# A nanobody at the loop surface of a bacterial glycosyl transferase domain

The target was a bacterial glycosyl transferase family 28 C-terminal domain-containing protein: MKILVTVGTTRFDSLIKYIDETFADSAIEFTFQIADGKYEPINFPFFTFNSEIDTYYNESDIVVCHAGAGTIYKLLGINKKTIIVPNTERTDNHQLDIADYMGTRGYAITVKDFSLLAEAIRKVTETELISFEKHDFDKTREIMLFSLGELDN

The starting binder was a nanobody: QVQLQESGGGLVQAGGSLRLSCTVSGRTSSRRFLGWFRQAAGKGREFVAAMSLGDGSTYHTDSVKGRFTISKDSAKNTMYLQMNSLKPEDTAVYYCAHFFREQLRGTLPESFNWGQGTQVTVSS

Here is the predicted structure of the unmutated complex.
């Protein structure tokens, strides 16, 4: 089972370190996209940025991502099994709002406590998530407006 | 962080032998490989040989099979490349590397840890 962990454009060292250390003996094949991260993974391969990141999306069975609207839209648009971990270290409350929206709607599994990641990985393989289709342009616009605090919660 | 230090390079006549050493310090993982890459003047780095830290499996590029042997002394934290029947084409800077299996196909260069390199020169 191949899992990409992607943090977008801003580092999320606590997540990367947690997965690297916690899943060291697992059969899971993690790859980390770490942006400007200061923690260098020991147990799994990593890269900072890659213009070919769509190749990693397609090759992975699961993507663990930060709550960046652009990344989430891409992943759900290709019906990727997605776990969202909002980055509370360097993010305003909009990442929490996006993560809650996607989790509540059943488009993805949202994880706020790293200790729940192992369970979320099992659950996302066993659970049928609601499809987020490219024809839902209005839903994408709503996500962007929701993340900016322009929609009623 | 892993740190790698090569030694054992030098000048040798064609048909001769050298043994390269790579001393390894720092934390590693059974998911990783230790190996050798080489870079001839004006060319990119190319794979020579590697050993899995998990199961000890060895891999050699075709041009060195039967001539080069990779081995490890875990007590000394040292990897060796025994190079026999050396040819002028083997002339290069040899780098010790610590990397993942995926990188044998030339992907994810940021996950490599490299030594500083040691020069091997084979005279005709």
């Amino acid at each position: 089972m191949k899992i990409l962990v992607t943090v977008g454009t801003t580092r999320f060292d606590s997540l990367i370190k947690y997965i690297d250390e916690t899943f060291a003996d697992s059969a899971i094949e993690f790859t980390f996209q770490i942006a400007d991260g200061k923690y260098e993974p020991i147990n799994f391969p990593f890269f900072t940025f890659n213009s070919e990141i769509d190749t990693y999306y397609n090759e992975s069975d699961i993507v663990v991502c930060h709550a960046g609207a652009g990344t989430i839209y891409k992943l759900l648009g290709i019906n990727k099994k997605t776990i969202i971990v909002p980055n509370t270290e360097r993010t305003d409350n909009h990442q929490l709002d996006i993560a809650d929206y996607m989790g509540t709607r059943g488009y993805a599994i949202t994880v706020k406590d790293f200790s729940l990641l192992a369970e979320a990985i099992r659950k996302v393989t066993e659970t049928e998530l609601i499809s987020f289709e490219k024809h839902d342009f209005d839903k994408t616009r709503e996500i962007m407006l929701f993340s900016l605090g322009e929609l009623d919660n | 962080q892993v740190q790698l230090q090569e030694s054992g390079g030098g000048l040798v006549q064609a048909g001769g032998s050298l043994r390269l050493s790579c001393t390894v310090s720092g934390r590693t993982s059974s998911r990783r490989f230790l190996g050798w890459f080489r870079q001839a003047a004006g060319k990119g780095r190319e794979f020579v040989a590697a050993m899995s830290l998990g199961d000890g499996s060895t891999y050699h590029t075709d041009s060195v099979k039967g001539r080069f042997t990779i081995s490890k002394d875990s007590a000394k934290n040292t990897m060796y490349l025994q190079m026999n029947s050396l040819k002028p084409e083997d002339t290069a800077v040899y780098y010790c590397a610590h990397f993942f299996r995926e990188q044998l196909r030339g992907t994810l260069p940021e996950s490599f840890n490299w030594g500083q390199g040691t020069q091997v020169t084979v005279s005709s």

The site consisted mostly of target loops, around A24 and S26 and from Y39 to T48, with Y56 on a nearby helix. The binder approached it with CDR1 and CDR3. Residues are numbered sequentially along each chain, without an antibody numbering scheme.

All structures and effects came from computational prediction, and nothing was measured in a lab. Each variant was built on, and compared with, the best design up to that point, called the parent sequence.

## The loops around target N43 and F44

F100K replaced a CDR3 phenylalanine that lay against target N43, F44 and P45. The modeled complex suggested that it greatly loosened binding. No reliable pose emerged, and the starting design stayed. Lysine probably suited this uncharged patch poorly, removing a flat ring and bringing a charge that is costly to bury.

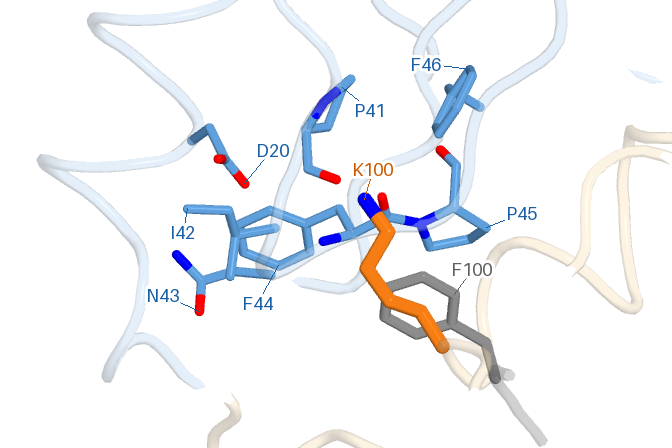
F100K, overlaid on the earlier design's pose near target N43, F44 and P45, with the old side chain gray, the new one orange and target residues blue. Here and below, any dashes link polar atoms that lie close in one sampled model; the discussion ignores those that don't recur across predictions.

R31L changed a CDR1 arginine that hydrogen-bonded to the backbone of target A24 and S26 and rested on N43 and F44. Compared with the parent sequence, it produced much looser predicted binding. The binder could not be placed with confidence, and leucine was dropped. Arginine can donate hydrogen bonds to several backbone carbonyls at once, which a hydrocarbon side chain cannot imitate.

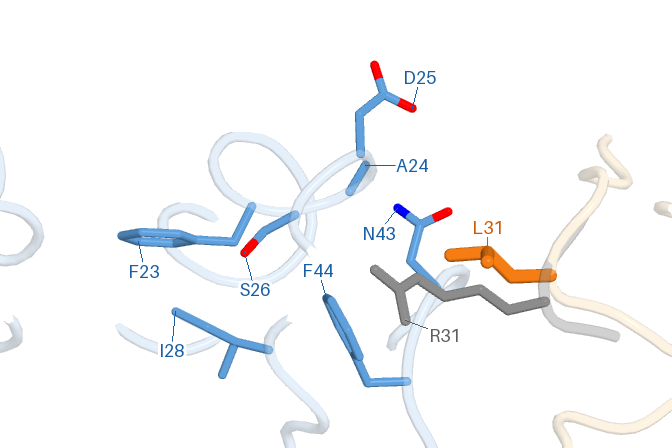
R31L, overlaid on the earlier design's pose, with target A24, S26, N43 and F44.

R31M+L108T changed the same arginine along with a CDR3 leucine that touched target P45, F47 and Y56. With the parent sequence as the baseline, the pair sharply lowered predicted affinity. The pose was uncertain, and the pair was discarded. Methionine also lacks arginine's donors, a plausible cause, although this variant could not separate the two replacements.

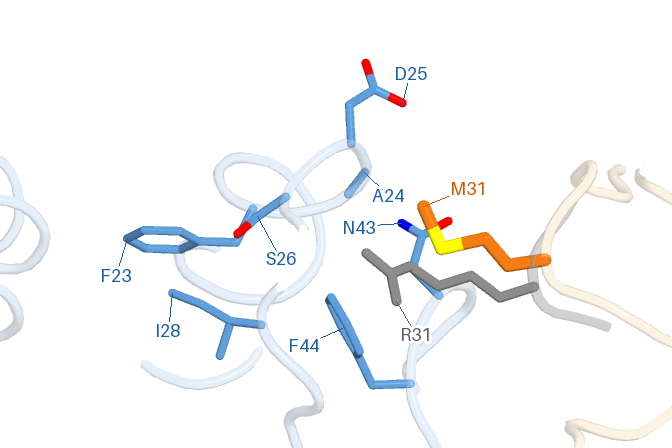
R31M, overlaid on the earlier design's pose, among target A24, S26, N43 and F44.

## CDR3 along target P45 to T48

Q103N+L108T combined that leucine replacement with the shortening of binder Q103, which had no consistent target contact. In the model, this was an affinity-enhancing change, and it became the parent sequence.

N103 made no steady contact either, while T108 settled against target P45 and F46. Binder E102 gained packing on P45, E110 gained it on F46, and Q1 formed a backbone hydrogen bond with target E40. Binder S111 lost its hydrogen bond to the F46 backbone. A smaller residue at 108 may have let CDR3 sit differently, but neither replacement could be credited alone. The result did point to R31M as the main problem in the previous pair.

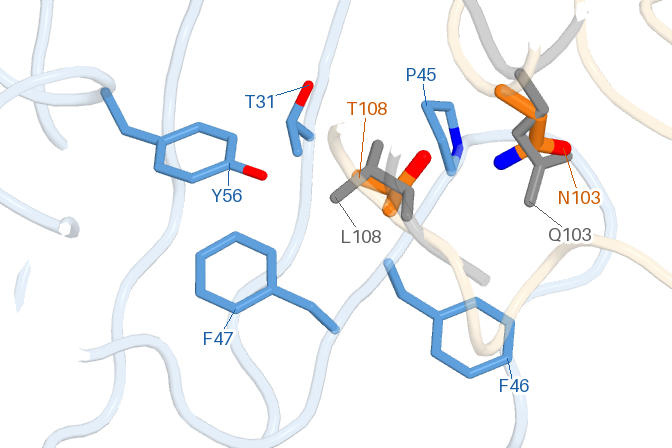
Q103N+L108T, with target P45, F46, F47 and Y56.

S29V+E110Y altered two polar contacts. Binder S29 touched target I42 and N43 and hydrogen-bonded to N43, while E110 lay along F46, F47 and T48 and hydrogen-bonded to T48, including its backbone. The pair was predicted to strongly disfavor complex formation. It gave no dependable pose and was not kept. Valine lacks serine's hydroxyl and tyrosine lacks glutamate's carboxylate, so either or both could have been responsible.

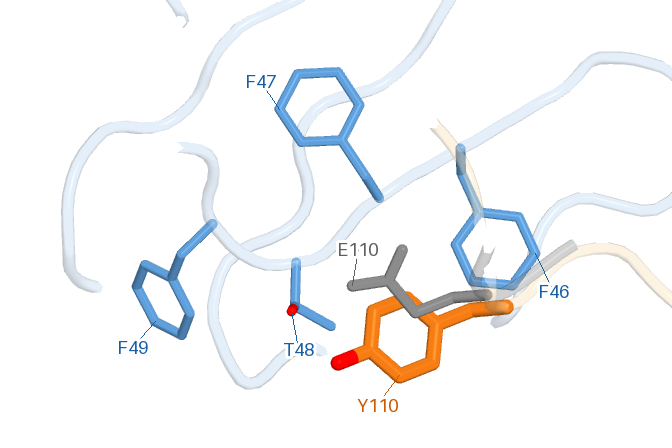
E110Y beside target F46, F47 and T48.

E102S shortened a binder glutamate that rested on target P45. According to the structural model, it left binding essentially unaffected. S102 only grazed P45, and binder S111 recovered its hydrogen bond to the F46 backbone. The glutamate's contact seemed dispensable, or its loss was offset, and the parent sequence stayed.

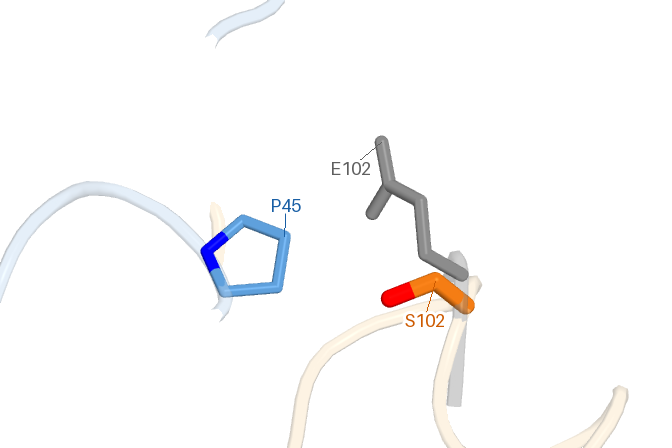
E102S next to target P45.

E110L changed, on its own, the binder glutamate that lay along target F46 and F47 and hydrogen-bonded to T48. The modeled complex suggested that it loosened binding. L110 kept only the contact with F46, and binder Q1 lost its bond to target E40. Despite the aromatic neighbors, this position appeared to need a hydrogen-bond acceptor more than a greasy side chain, so E110 remained.

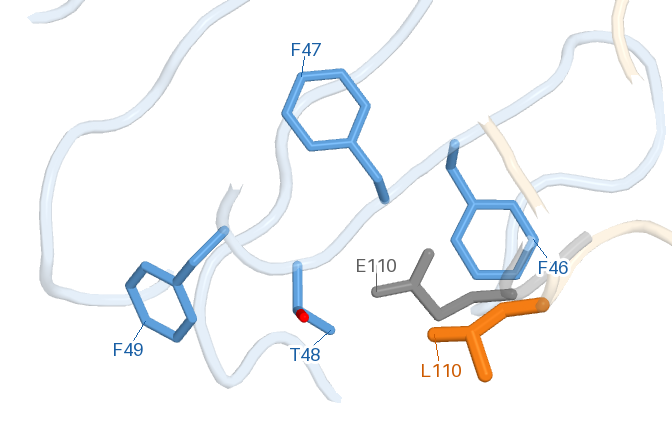
E110L with target F46, F47 and T48.

R105H replaced a CDR3 arginine with no lasting target contact. Compared with the parent sequence, it produced roughly equivalent predicted binding. H105 also stayed out of steady contact, which probably explained the indifference, and it was not carried forward.

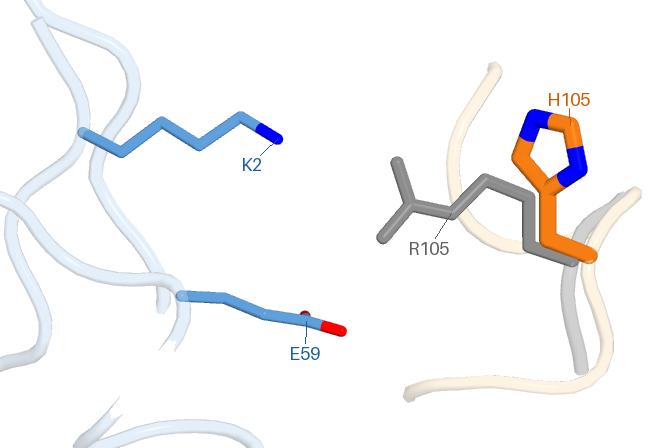
R105H with target K2 and E59.

## The two flanks, at target A24 and F46

R31F put an aromatic ring in place of the binder arginine, which now bonded to the backbone of target N43 as well as A24 and S26, and still lay on N43 and F44. Against the parent sequence, it steeply lowered predicted affinity. No credible pose was found, and R31 stayed. Leucine, methionine and phenylalanine differ in shape, but none has side-chain donors, suggesting that packing could not substitute for the backbone bonds.

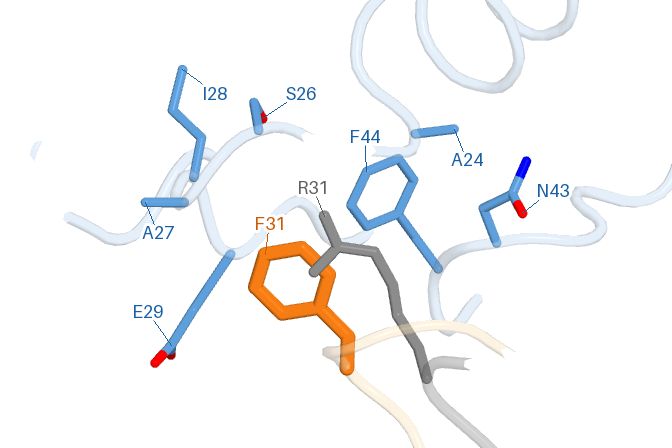
R31F near target A24, S26, N43 and F44.

S111D added a negative charge at a binder serine that sat against target F46. In the modeled complex, this was a strongly affinity-reducing change. The pose became unreliable, and aspartate was rejected. A carboxylate beside an aromatic ring and a backbone carbonyl would probably shed water without finding a good partner.

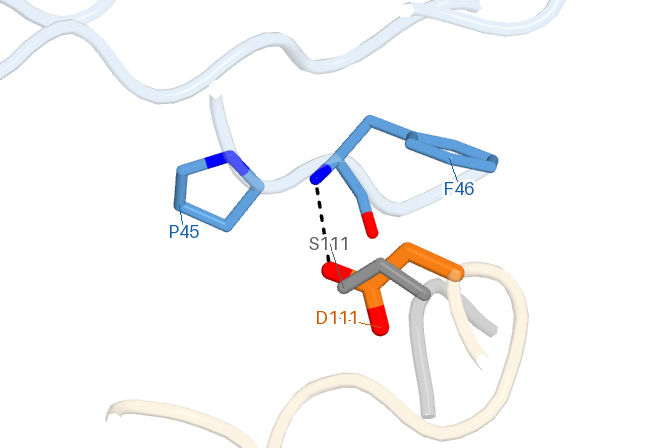
S111D beside target P45 and F46.

## In and behind the contacts with target I42 to F46

F33L reduced a CDR1 side chain that made no steady contact with the target. It was predicted to favor complex formation and joined the parent sequence. L33 had no steady contact either, but neighboring R32 gained packing on target I42, and binder S111 regained its bond to the F46 backbone, while the bond between binder Q1 and target E40 disappeared. The benefit was presumably indirect, perhaps through a change in how the binder's loops were supported.

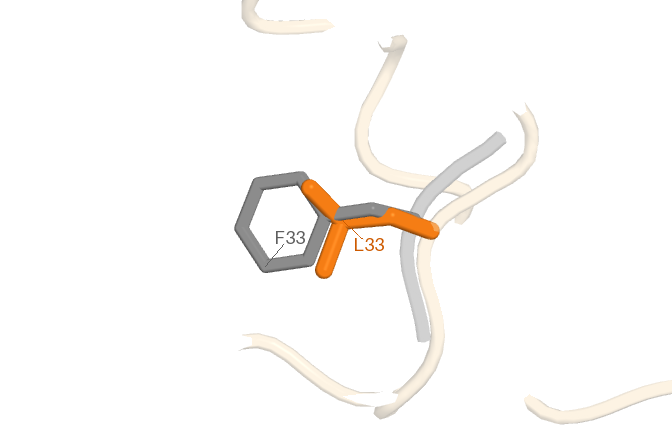
F33L, with no target residue close enough to be drawn.

S29N+F100M replaced the binder serine that hydrogen-bonded to target N43 and the binder ring that covered N43, F44 and P45. According to the structural model, the pair greatly decreased binding. It yielded no trustworthy pose and was set aside. Asparagine is still polar and methionine still hydrophobic, so shape may have mattered as much as chemical class, though their separate effects were unknown.

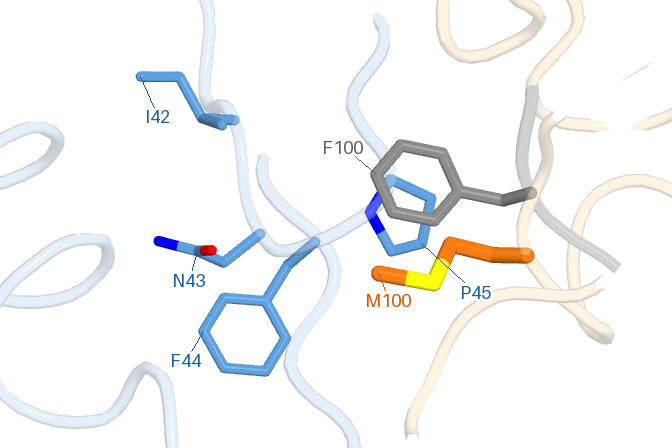
F100M with target I42, N43, F44 and P45.

F112I changed a CDR3 phenylalanine that had no consistent target contact. The modeled complex suggested that it tightened binding, and it entered the parent sequence. Binder I112 likewise made no steady contact, but H98 now rested against target I42. As with F33L, trimming a ring may have let other residues settle, although the contacts did not establish how.

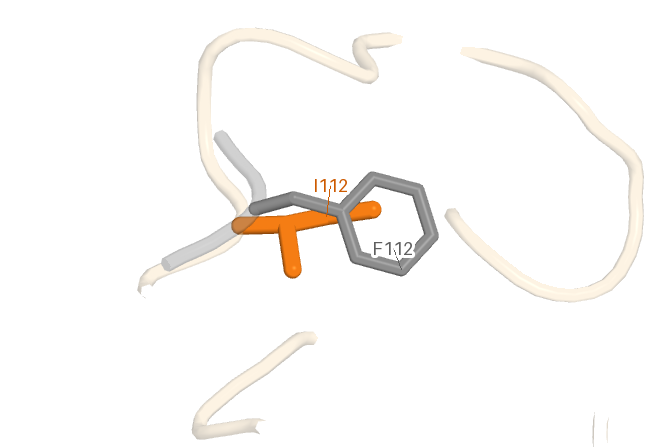
F112I, with no target residue within drawing distance.

H98W enlarged the binder histidine that had just come to rest on target I42. Compared with the parent sequence, it produced looser predicted binding. W98 scarcely reached I42, and binder R32 lost its packing there. Binder S111 gained contact with P45 but lost its bond to the F46 backbone. The larger ring probably disturbed its neighbors, and histidine was retained.

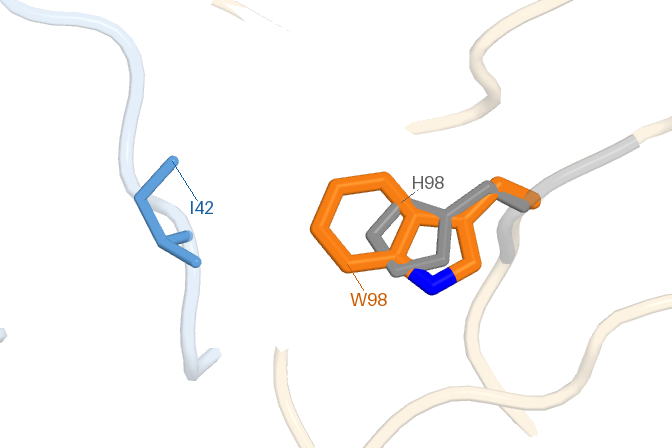
H98W near target I42.

H98Y+S111R changed the same histidine together with the binder serine that touched target F46 and bonded to its backbone. With the parent sequence as the baseline, the pair markedly lowered predicted affinity. No convincing pose remained, and neither replacement was kept. Both added bulk at positions where a larger or charged residue had already fared poorly, so the loss could not be assigned to one.

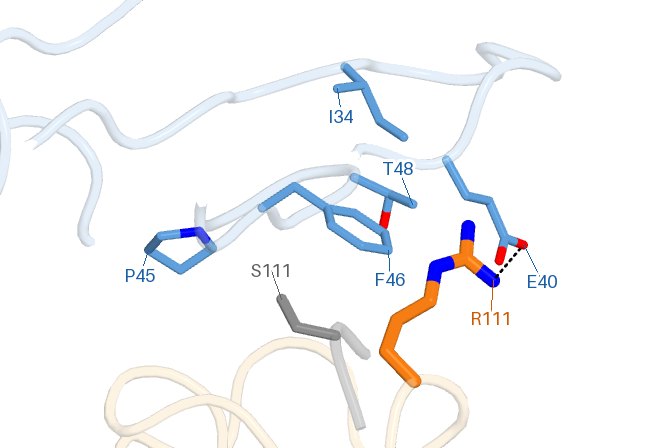
S111R with target E40, P45, F46 and T48.

T108P replaced the binder threonine that lay against target P45 and F46. In the model, this was a strongly affinity-reducing change. P108 touched F47 instead, binder H98 left I42, and S111 traded its F46 backbone bond for contact with P45. Binder E102 also came close to the like charge of target E29. Proline restricts the backbone and lacks an amide hydrogen, so it probably reshaped CDR3, and threonine stayed.

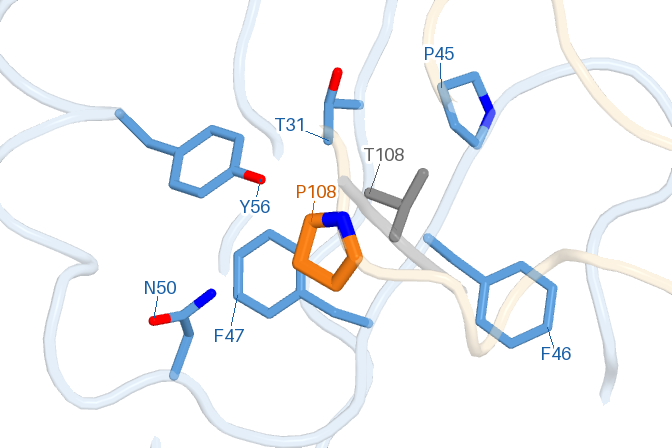
T108P among target P45, F46, F47 and Y56.

F100G removed the binder side chain that covered target N43, F44 and P45. It was predicted to disfavor complex formation and was not adopted. G100 made no steady contact. Binder S111 picked up P45, but R32 lost its bonds to the backbone of target P41 and I42, along with its packing on I42. The ring thus seemed to help seat CDR1 too. The loss was smaller than with lysine, perhaps because glycine brought no charge, although the parent sequences differed.

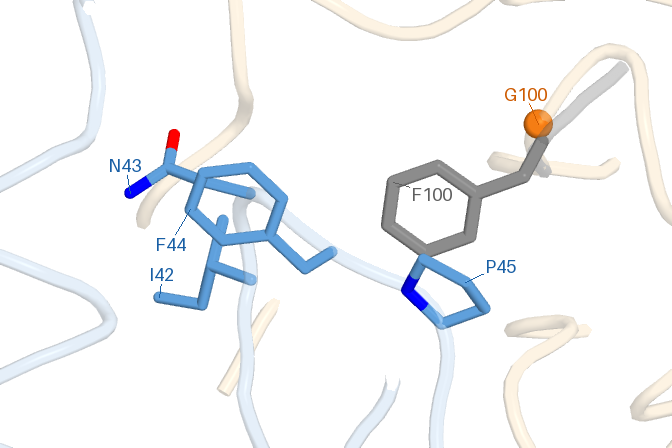
F100G with target I42, N43, F44 and P45.

## The assembled interface

The best design carried F33L+Q103N+L108T+F112I: QVQLQESGGGLVQAGGSLRLSCTVSGRTSSRRLLGWFRQAAGKGREFVAAMSLGDGSTYHTDSVKGRFTISKDSAKNTMYLQMNSLKPEDTAVYYCAHFFRENLRGTTPESINWGQGTQVTVSS

Its interface was modeled with confidence, and its predicted binding was much stronger than the starting design's. Of the four replaced positions, only 108 steadily touched the target.

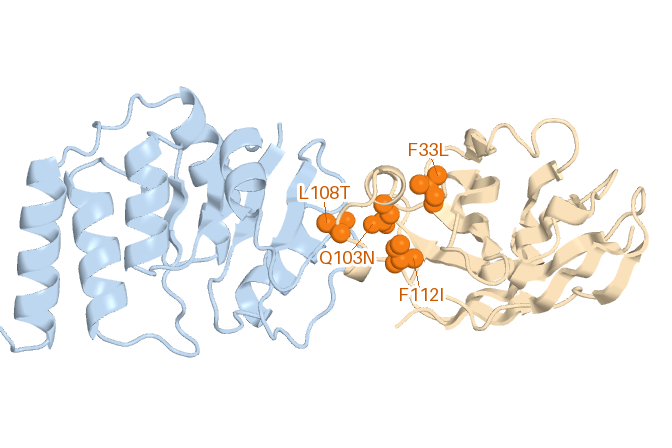
The whole final complex, with the target pale blue, the binder pale orange and side chains that differ from the start as orange spheres.

The predictions favored a binder that paired hydrogen bonds to the target's exposed backbone with close packing along I42 to F47. They called for arginine at binder position 31, donating to the backbone of target A24, S26, I28 and N43, phenylalanine at 100 over target N43, F44 and P45, and glutamate at 110 to bond with target T48. Small, uncharged polar residues suited 108 and 111 beside target F46, and histidine at 98 lay with binder R32 against target I42. Serine at 29 was preferred, though it was only ever replaced in pairs.

The predictions argued against hydrophobic substitutes at binder positions 31 and 110, charge at 100 or 111, loss of the ring at 100, extra bulk at 98 and proline at 108. Positions 102 and 105 tolerated the replacements tried. Behind the contact surface, the predictions favored smaller aliphatic side chains over phenylalanine at 33 and 112.